Side-chain substitutions in a minibinder against riboflavin kinase

Target, riboflavin kinase from Pseudomonadota: MMTDTTRIELEGHVCPGRGEAAGFTSLEWVIVEFRKALGFIPWPGTFNLRMRGASWDRARRRLRATAGIPIAPRAGFCAAKCFGVHIAGHLTGAVVFPAMPDYPDDKFEIVAPLPIRETLGLQDGDLVNLSLDLATSARRGGLPA

Starting minibinder: SFEEDIDKFIEEFSNIDFKKLSEKEARKKLYKEGEKLKKILDKYNYNIDPILILSALFALLYKAKKAKSKEEFKKHVKEILKIVLEEDEEN

Structure prediction before any mutation:
Amino acid sequence: MMTDTTRIELEGHVCPGRGEAAGFTSLEWVIVEFRKALGFIPWPGTFNLRMRGASWDRARRRLRATAGIPIAPRAGFCAAKCFGVHIAGHLTGAVVFPAMPDYPDDKFEIVAPLPIRETLGLQDGDLVNLSLDLATSARRGGLPA
Amino acid sequence: SFEEDIDKFIEEFSNIDFKKLSEKEARKKLYKEGEKLKKILDKYNYNIDPILILSALFALLYKAKKAKSKEEFKKHVKEILKIVLEEDEEN
Repeated sequence: MMTDTTRIELEGHVCPGRGEAAGFTSLEWVIVEFRKALGFIPWPGTFNLRMRGASWDRARRRLRATAGIPIAPRAGFCAAKCFGVHIAGHLTGAVVFPAMPDYPDDKFEIVAPLPIRETLGLQDGDLVNLSLDLATSARRGGLPA
Repeated sequence: SFEEDIDKFIEEFSNIDFKKLSEKEARKKLYKEGEKLKKILDKYNYNIDPILILSALFALLYKAKKAKSKEEFKKHVKEILKIVLEEDEEN
């Protein structure tokens, strides 16, 4: 029997990234860490959502208290944690939370094995439903094209 | 041998000029190359998840667009394939 207490349902609105994530996620050590933690090599960059509201505020506190899938710190970069996510019920990826004190409360960054926007036909402002997995093990995800 | 099959894949893949392909053409090519790589890995019992294979090739598409030479791109291909293979050996 699967338990629903390990998954949370969220929604957010697609927003632009800063463009700098593609360089970061293309660094060899980053690729190695994500491959180890998640079982895939991220498509360069992050898929960004803006998160708001009381429902999000409650979820954010729960996520902060949950261990997630750890990403070890490297020189010059803080630790991070990840949670597996199903995006719009179709694509599997992971949300990344850096352990930075000034990380924005409304920022939601997702990495995936495939380009999320193009695969799902999404544009800035679109509302997207998410299903997060709070387990500490990476889920294998994505569907062949 | 495995080394010969992988070296051949690396050489052939590094020669693909992704900069002249449309986005749709590049995706189609990467799927075909992913199938080719999967067959090589299966032949030698590596049993690597197709998602890891496909994601590795998509990461290489990005590097192909940034690479300044075939030699630089080929280096990236070797690095990414090494990463694909390491997790199975460490487990």

The structures and binding outcomes here were all computed, and none rests on a measurement.

1. The first step made A56->V in binder helix 3, and computed binding went down. A56 had only grazed target I41, yet with valine the complex could no longer be modelled reliably. This suggested that there was little room for a branched side chain. The starting design remained the parent, the best design so far and the base for the next step.

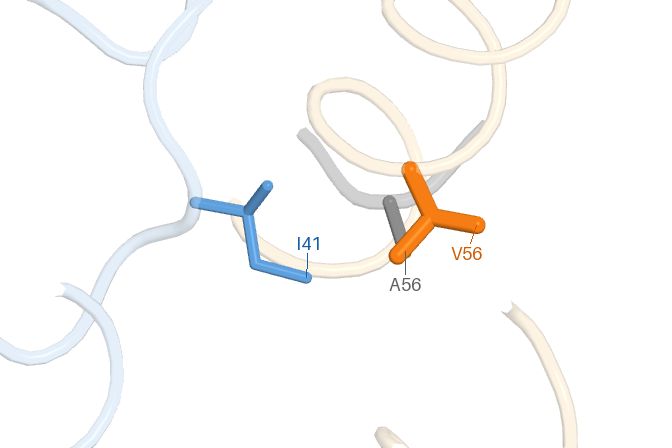
A56->V beside target I41, with the old side chain in gray, the new one in orange and target residues in blue. In every panel, a dashed line is a polar contact in that particular model; the text follows the consensus of the predictions, so the two can differ.

2. I51->W/A56->W, both in helix 3, underperformed the parent in silico. Binder I51 had rested on target P113 and A56 had lain at the edge of target I41, whereas the variant found no dependable placement. Two bulky indole rings may have crowded these target loops, although neither substitution could be blamed individually.

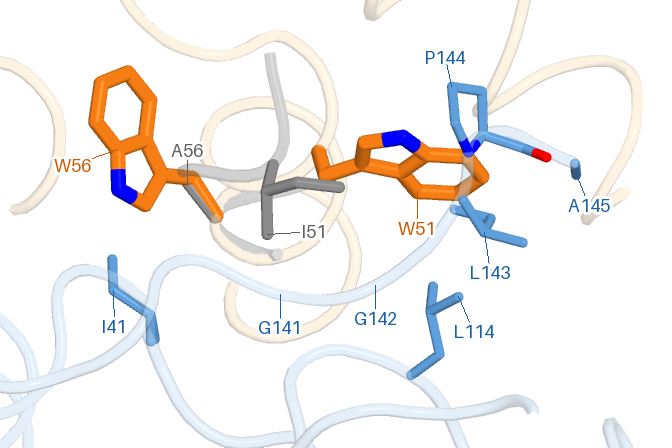
I51->W/A56->W laid onto the parent's pose, with target I41, L114 and G141 to A145.

3. The predicted effect of S55->I/K63->M, again in helix 3, was negative. Binder S55 had hydrogen-bonded to the backbone of target I41 while nestling against I41 and P113, and binder K63 had hydrogen-bonded to the backbone of target S26. Neither new side chain could donate such a bond, which may explain why the binding mode became uncertain.

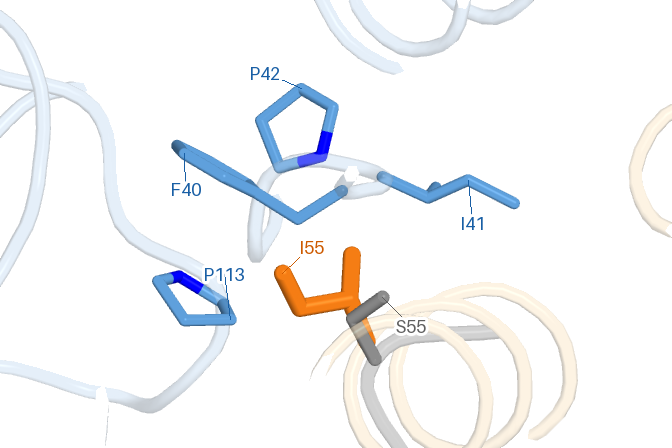
S55->I laid onto the parent's pose, with target F40, I41, P42 and P113.

4. S55->Y/K63->S put hydroxyl groups at the same two positions and was predicted to be harmful. No trustworthy complex emerged. Polarity alone was apparently insufficient: tyrosine carries its hydroxyl much farther out than S55 did, and serine lacks the reach with which K63 had met target S26.

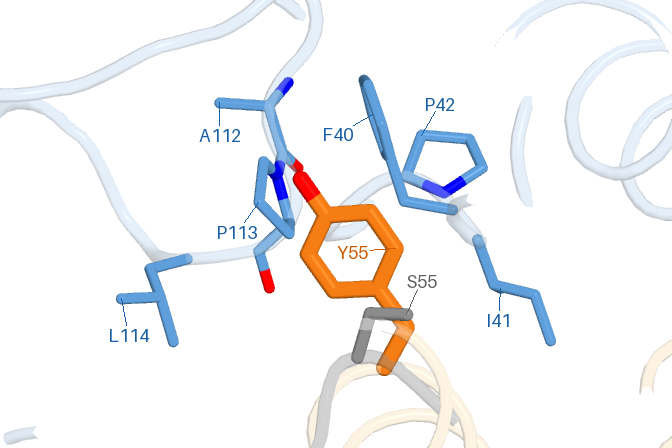
S55->Y laid onto the parent's pose, with target F40 to P42 and A112 to L114.

5. With Y31->R/K63->L, in helices 2 and 3, the design was expected to be a weaker binder. Its position on the target was left unresolved. Binder Y31 had made no lasting contact, while leucine could not reproduce the bond from K63 to target S26. That loss was a possible cause, but K63 was never replaced alone.

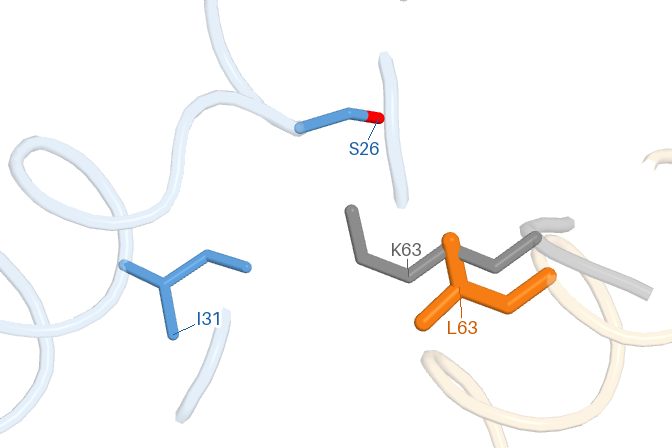
K63->L with target S26 and I31.

6. L61->S/I80->L, in helices 3 and 4, outperformed the parent in silico by a wide margin. Binder I80 had only brushed target I31 and I41, whereas L80 packed against both. S61 largely gave up the contact L61 had made with target W43. Elsewhere, binder R27 gained a hydrogen bond to target T119, and binder I83 lost its packing on target R35. Leucine, branching farther from the backbone than isoleucine, plausibly fitted the hydrophobic patch better, but the two substitutions were not separated. Both were carried forward.

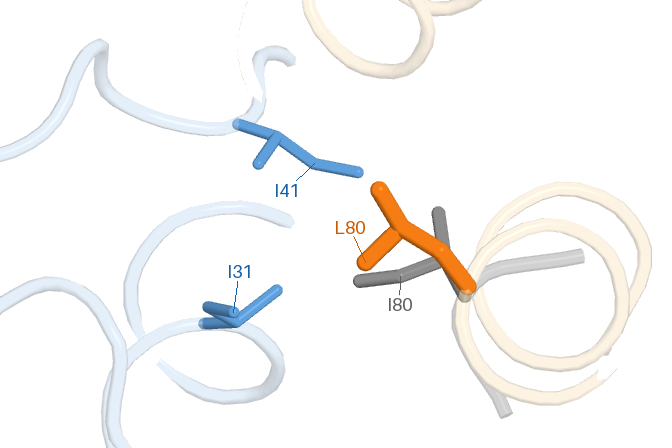
I80->L with target I31 and I41.

7. Computed binding went up sharply with E86->M, in the loop after helix 4. E86 had made a backbone hydrogen bond to target R35. M86 instead lay against target V32, and binder I83 recovered its packing on R35. A flexible, nonpolar side chain probably suited the valine better than a carboxylate, which is costly to strip of water. This variant became the parent.

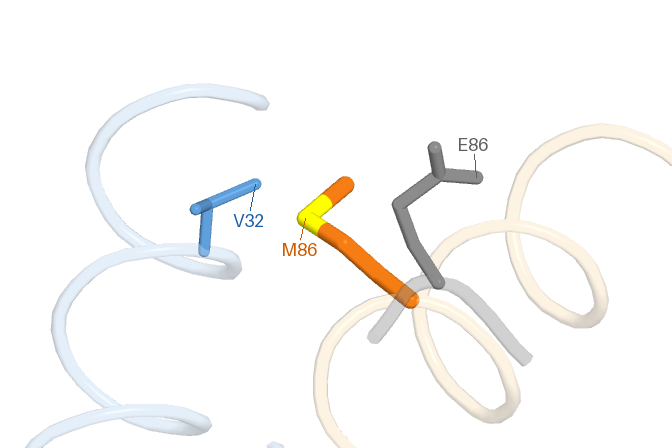
E86->M with target V32.

8. L52->I/S55->M, in helix 3, had a strongly negative predicted effect. Binder L52 had fitted against target R35, F40 and I41, with S55 bonded to the I41 backbone, but the variant could not be placed with any certainty. Isoleucine changed the shape at one site, and methionine added bulk and removed the hydroxyl at the other. Either could have disturbed the fit.

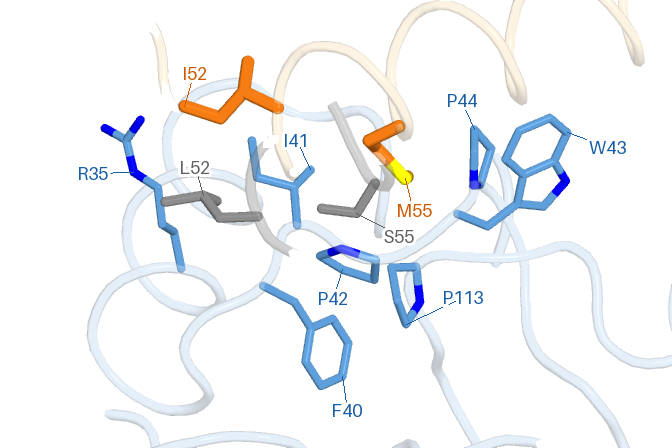
L52->I/S55->M with target R35, F40 to P44 and P113.

9. On its own, L52->M underperformed in silico. Methionine kept leucine's contacts with target R35, F40 and I41 and also reached G39, but binder I83 lost its packing on R35. Touching more of the target was therefore no guarantee of improvement. The site seemed to prefer leucine's particular shape to hydrophobicity in general.

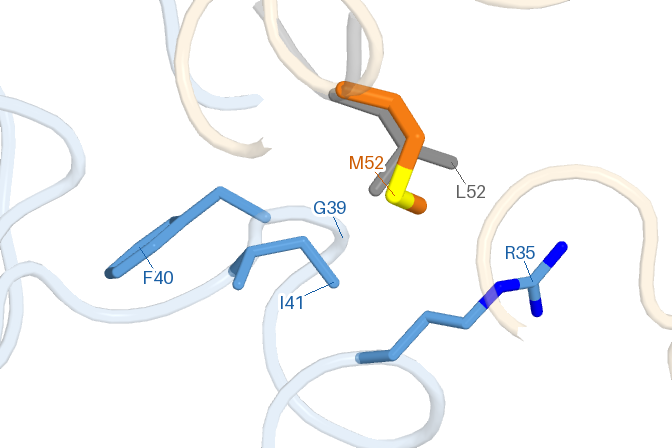
L52->M with target R35, G39, F40 and I41.

10. E87->F, in the binder's final loop, lowered computed binding. E87 had formed a salt bridge with target R35 in the starting design but had no persistent contact in this parent. F87 merely skimmed target V32 and R35, so the ring probably buried too little surface to be useful.

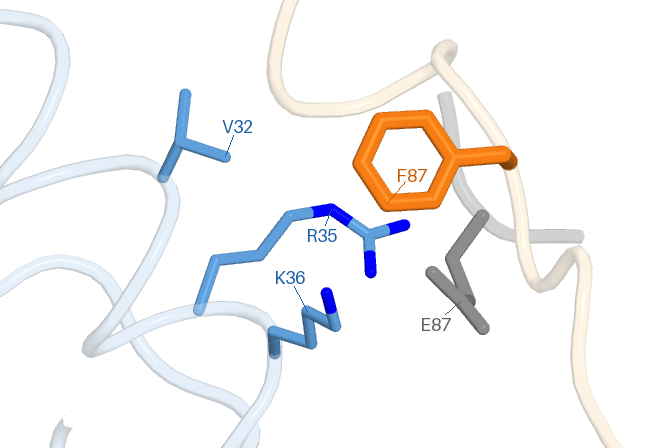
E87->F with target V32, R35 and K36.

11. P50->E, at the start of binder helix 3, was predicted to be harmful. Neither proline nor glutamate held a steady contact with the target, so the contacts did not explain the result. Proline's rigidity may have helped to set the beginning of this helix.

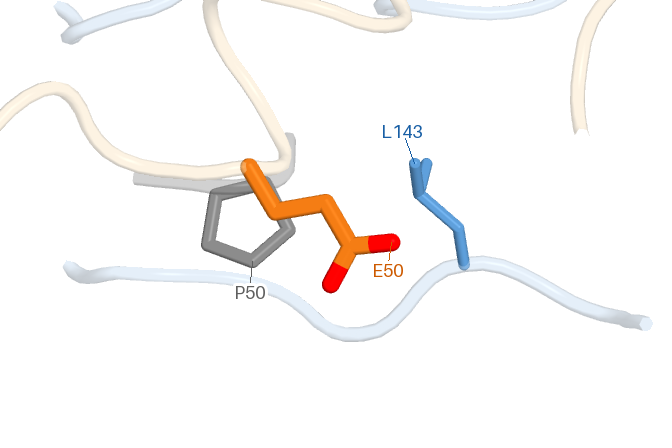
P50->E with target L143.

12. L54->V in helix 3 left computed binding about the same. Binder L54 had packed against target L114, which the shorter valine hardly reached. That contact appeared to be dispensable, and the parent was retained.

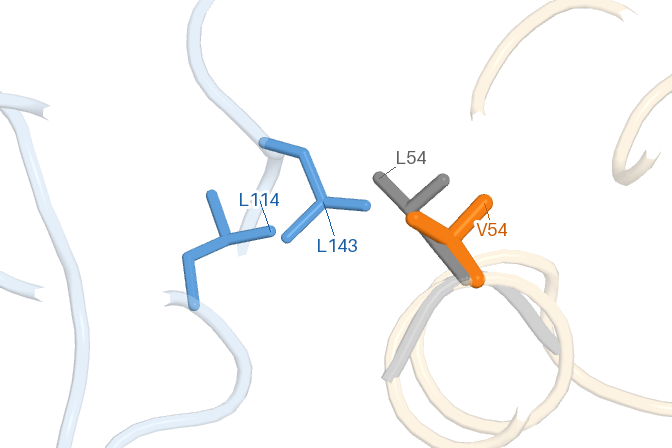
L54->V with target L114 and L143.

13. I51->V, in the same helix, was predicted to be harmless but brought no gain. Valine sat against target P113 just as isoleucine had, suggesting that a compact branched side chain was enough to cover the proline ring. The parent kept I51.

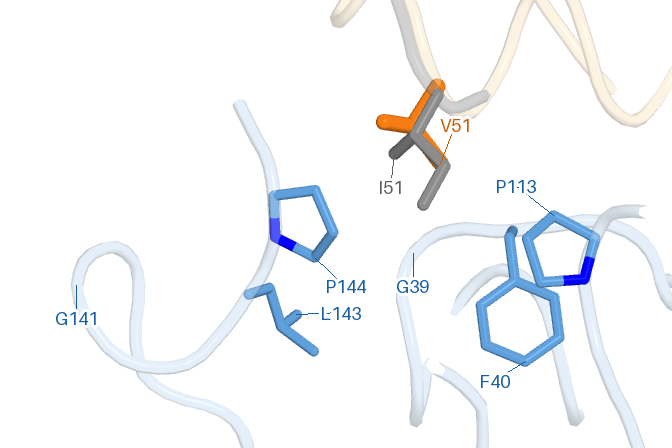
I51->V with target G39, F40, P113, G141, L143 and P144.

14. D49->N/V84->L, in the loop before helix 3 and in helix 4, gave a design expected to be a much weaker binder. Position 49 had no stable contact before or after, and L84 kept the backbone hydrogen bond from V84 to target R35. The differences lay elsewhere: binder I83 gained contact with target E28, while binder E23 came away from target E118 and binder R27 lost its packing and hydrogen bond with target T119. The binder may have shifted on the target, though which substitution was responsible remained unclear.

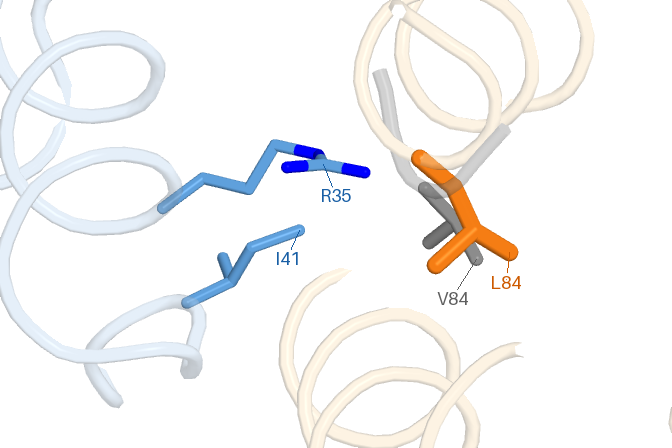
V84->L with target R35 and I41.

15. For I83->Y/E87->M, in helix 4 and the following loop, computed binding went down steeply. Binder I83 had been seated among target I31, V32 and R35, with its backbone hydrogen-bonded to R35, while E87 had no regular partner. The variant had no credible bound arrangement. A large tyrosine in that close-packed site was the likelier cause, but it was not tested alone.

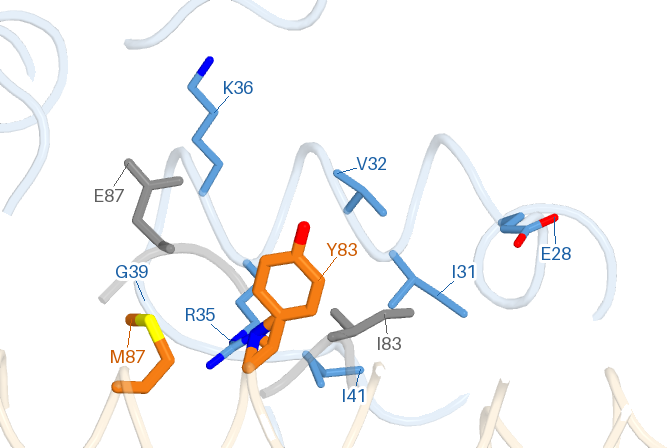
I83->Y/E87->M with target E28, I31, V32, R35, K36, G39 and I41.

16. The predicted effect of L80->M in helix 4 was roughly neutral. Methionine held on to target I41 but lost leucine's contact with target I31, and binder E23 no longer packed on target E118. The position seemed to tolerate either nonpolar side chain, and L80 stayed in the parent.

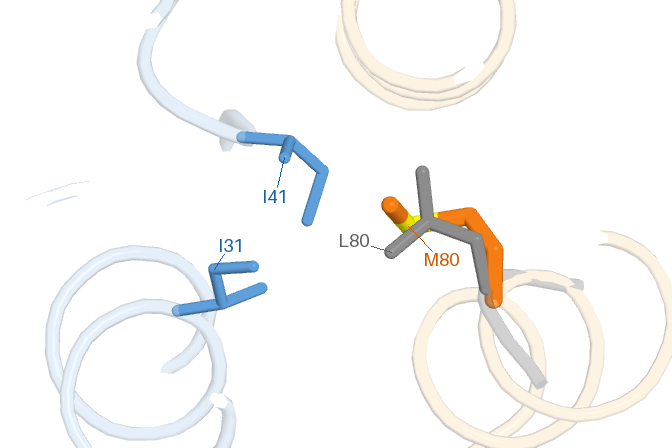
L80->M with target I31 and I41.

17. E23->F/E87->P, in helix 2 and the final loop, was predicted to be helpful. Binder E23 had placed its negative charge close to target E118. F23 removed that pairing and packed against target P115, E118 and T119. P87, like E87, made no sustained contact. Meanwhile, binder R27 lost its interactions with target T119, and binder L54 left target L114. Trading charge repulsion for aromatic packing was a plausible source of the gain, although proline may also have contributed by stiffening the loop. Both substitutions were kept.

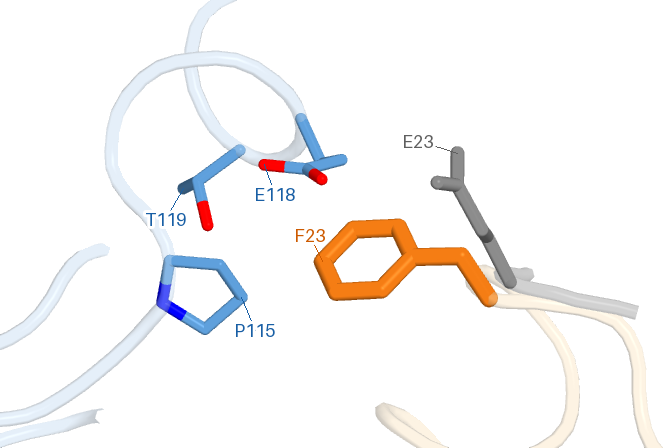
E23->F with target P115, E118 and T119.

The best design overall came from step 17 and carried E23->F/L61->S/I80->L/E86->M/E87->P. It far outperformed the starting design in silico, and its modelled interface was well defined.

Final minibinder: SFEEDIDKFIEEFSNIDFKKLSFKEARKKLYKEGEKLKKILDKYNYNIDPILILSALFALSYKAKKAKSKEEFKKHVKELLKIVLMPDEEN

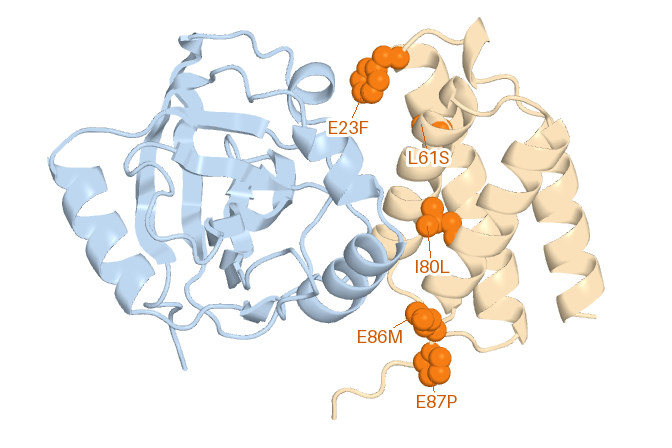
The whole final complex, with the target in pale blue, the binder in pale orange and the side chains that differ from the start as orange spheres.

The predictions favored a largely nonpolar interface held in place by hydrogen bonds involving backbone atoms. At its center, binder helix 3 covered the target loops at F40 to P44 and P113 to P115. Leucine was preferred at binder position 52, isoleucine or valine served at 51, and the aromatic F58 and Y62, which were never varied, lay against target W43. Small residues appeared to suit the sites beside target I41: alanine at 56, and serine at 55 for its backbone hydrogen bond, although S55 was only ever replaced in pairs.

Along the target helix bearing I31, V32 and R35, the predictions favored aliphatic side chains: leucine or methionine at binder position 80, the original I83 and V84, and methionine at 86, the only substitution that improved computed binding alone. The backbones of binder residues 83, 84 and 86 all hydrogen-bonded to R35 in the final model. Near target E118, the favored design had phenylalanine at 23 in place of an acid. At the margins, binder D49 formed a salt bridge with target R140, binder Y31 bonded to the backbone of target P144, and binder L54 touched target L143, though the value of these contacts was not isolated.

The predictions argued against added bulk at binder positions 55, 56 and 83, with the clearest evidence at 56, and against methionine at 52, glutamate at 50 and phenylalanine at 87. They favored hydrophobic side chains where the shape fitted an existing patch on the target, and gave no general reward for making a residue larger.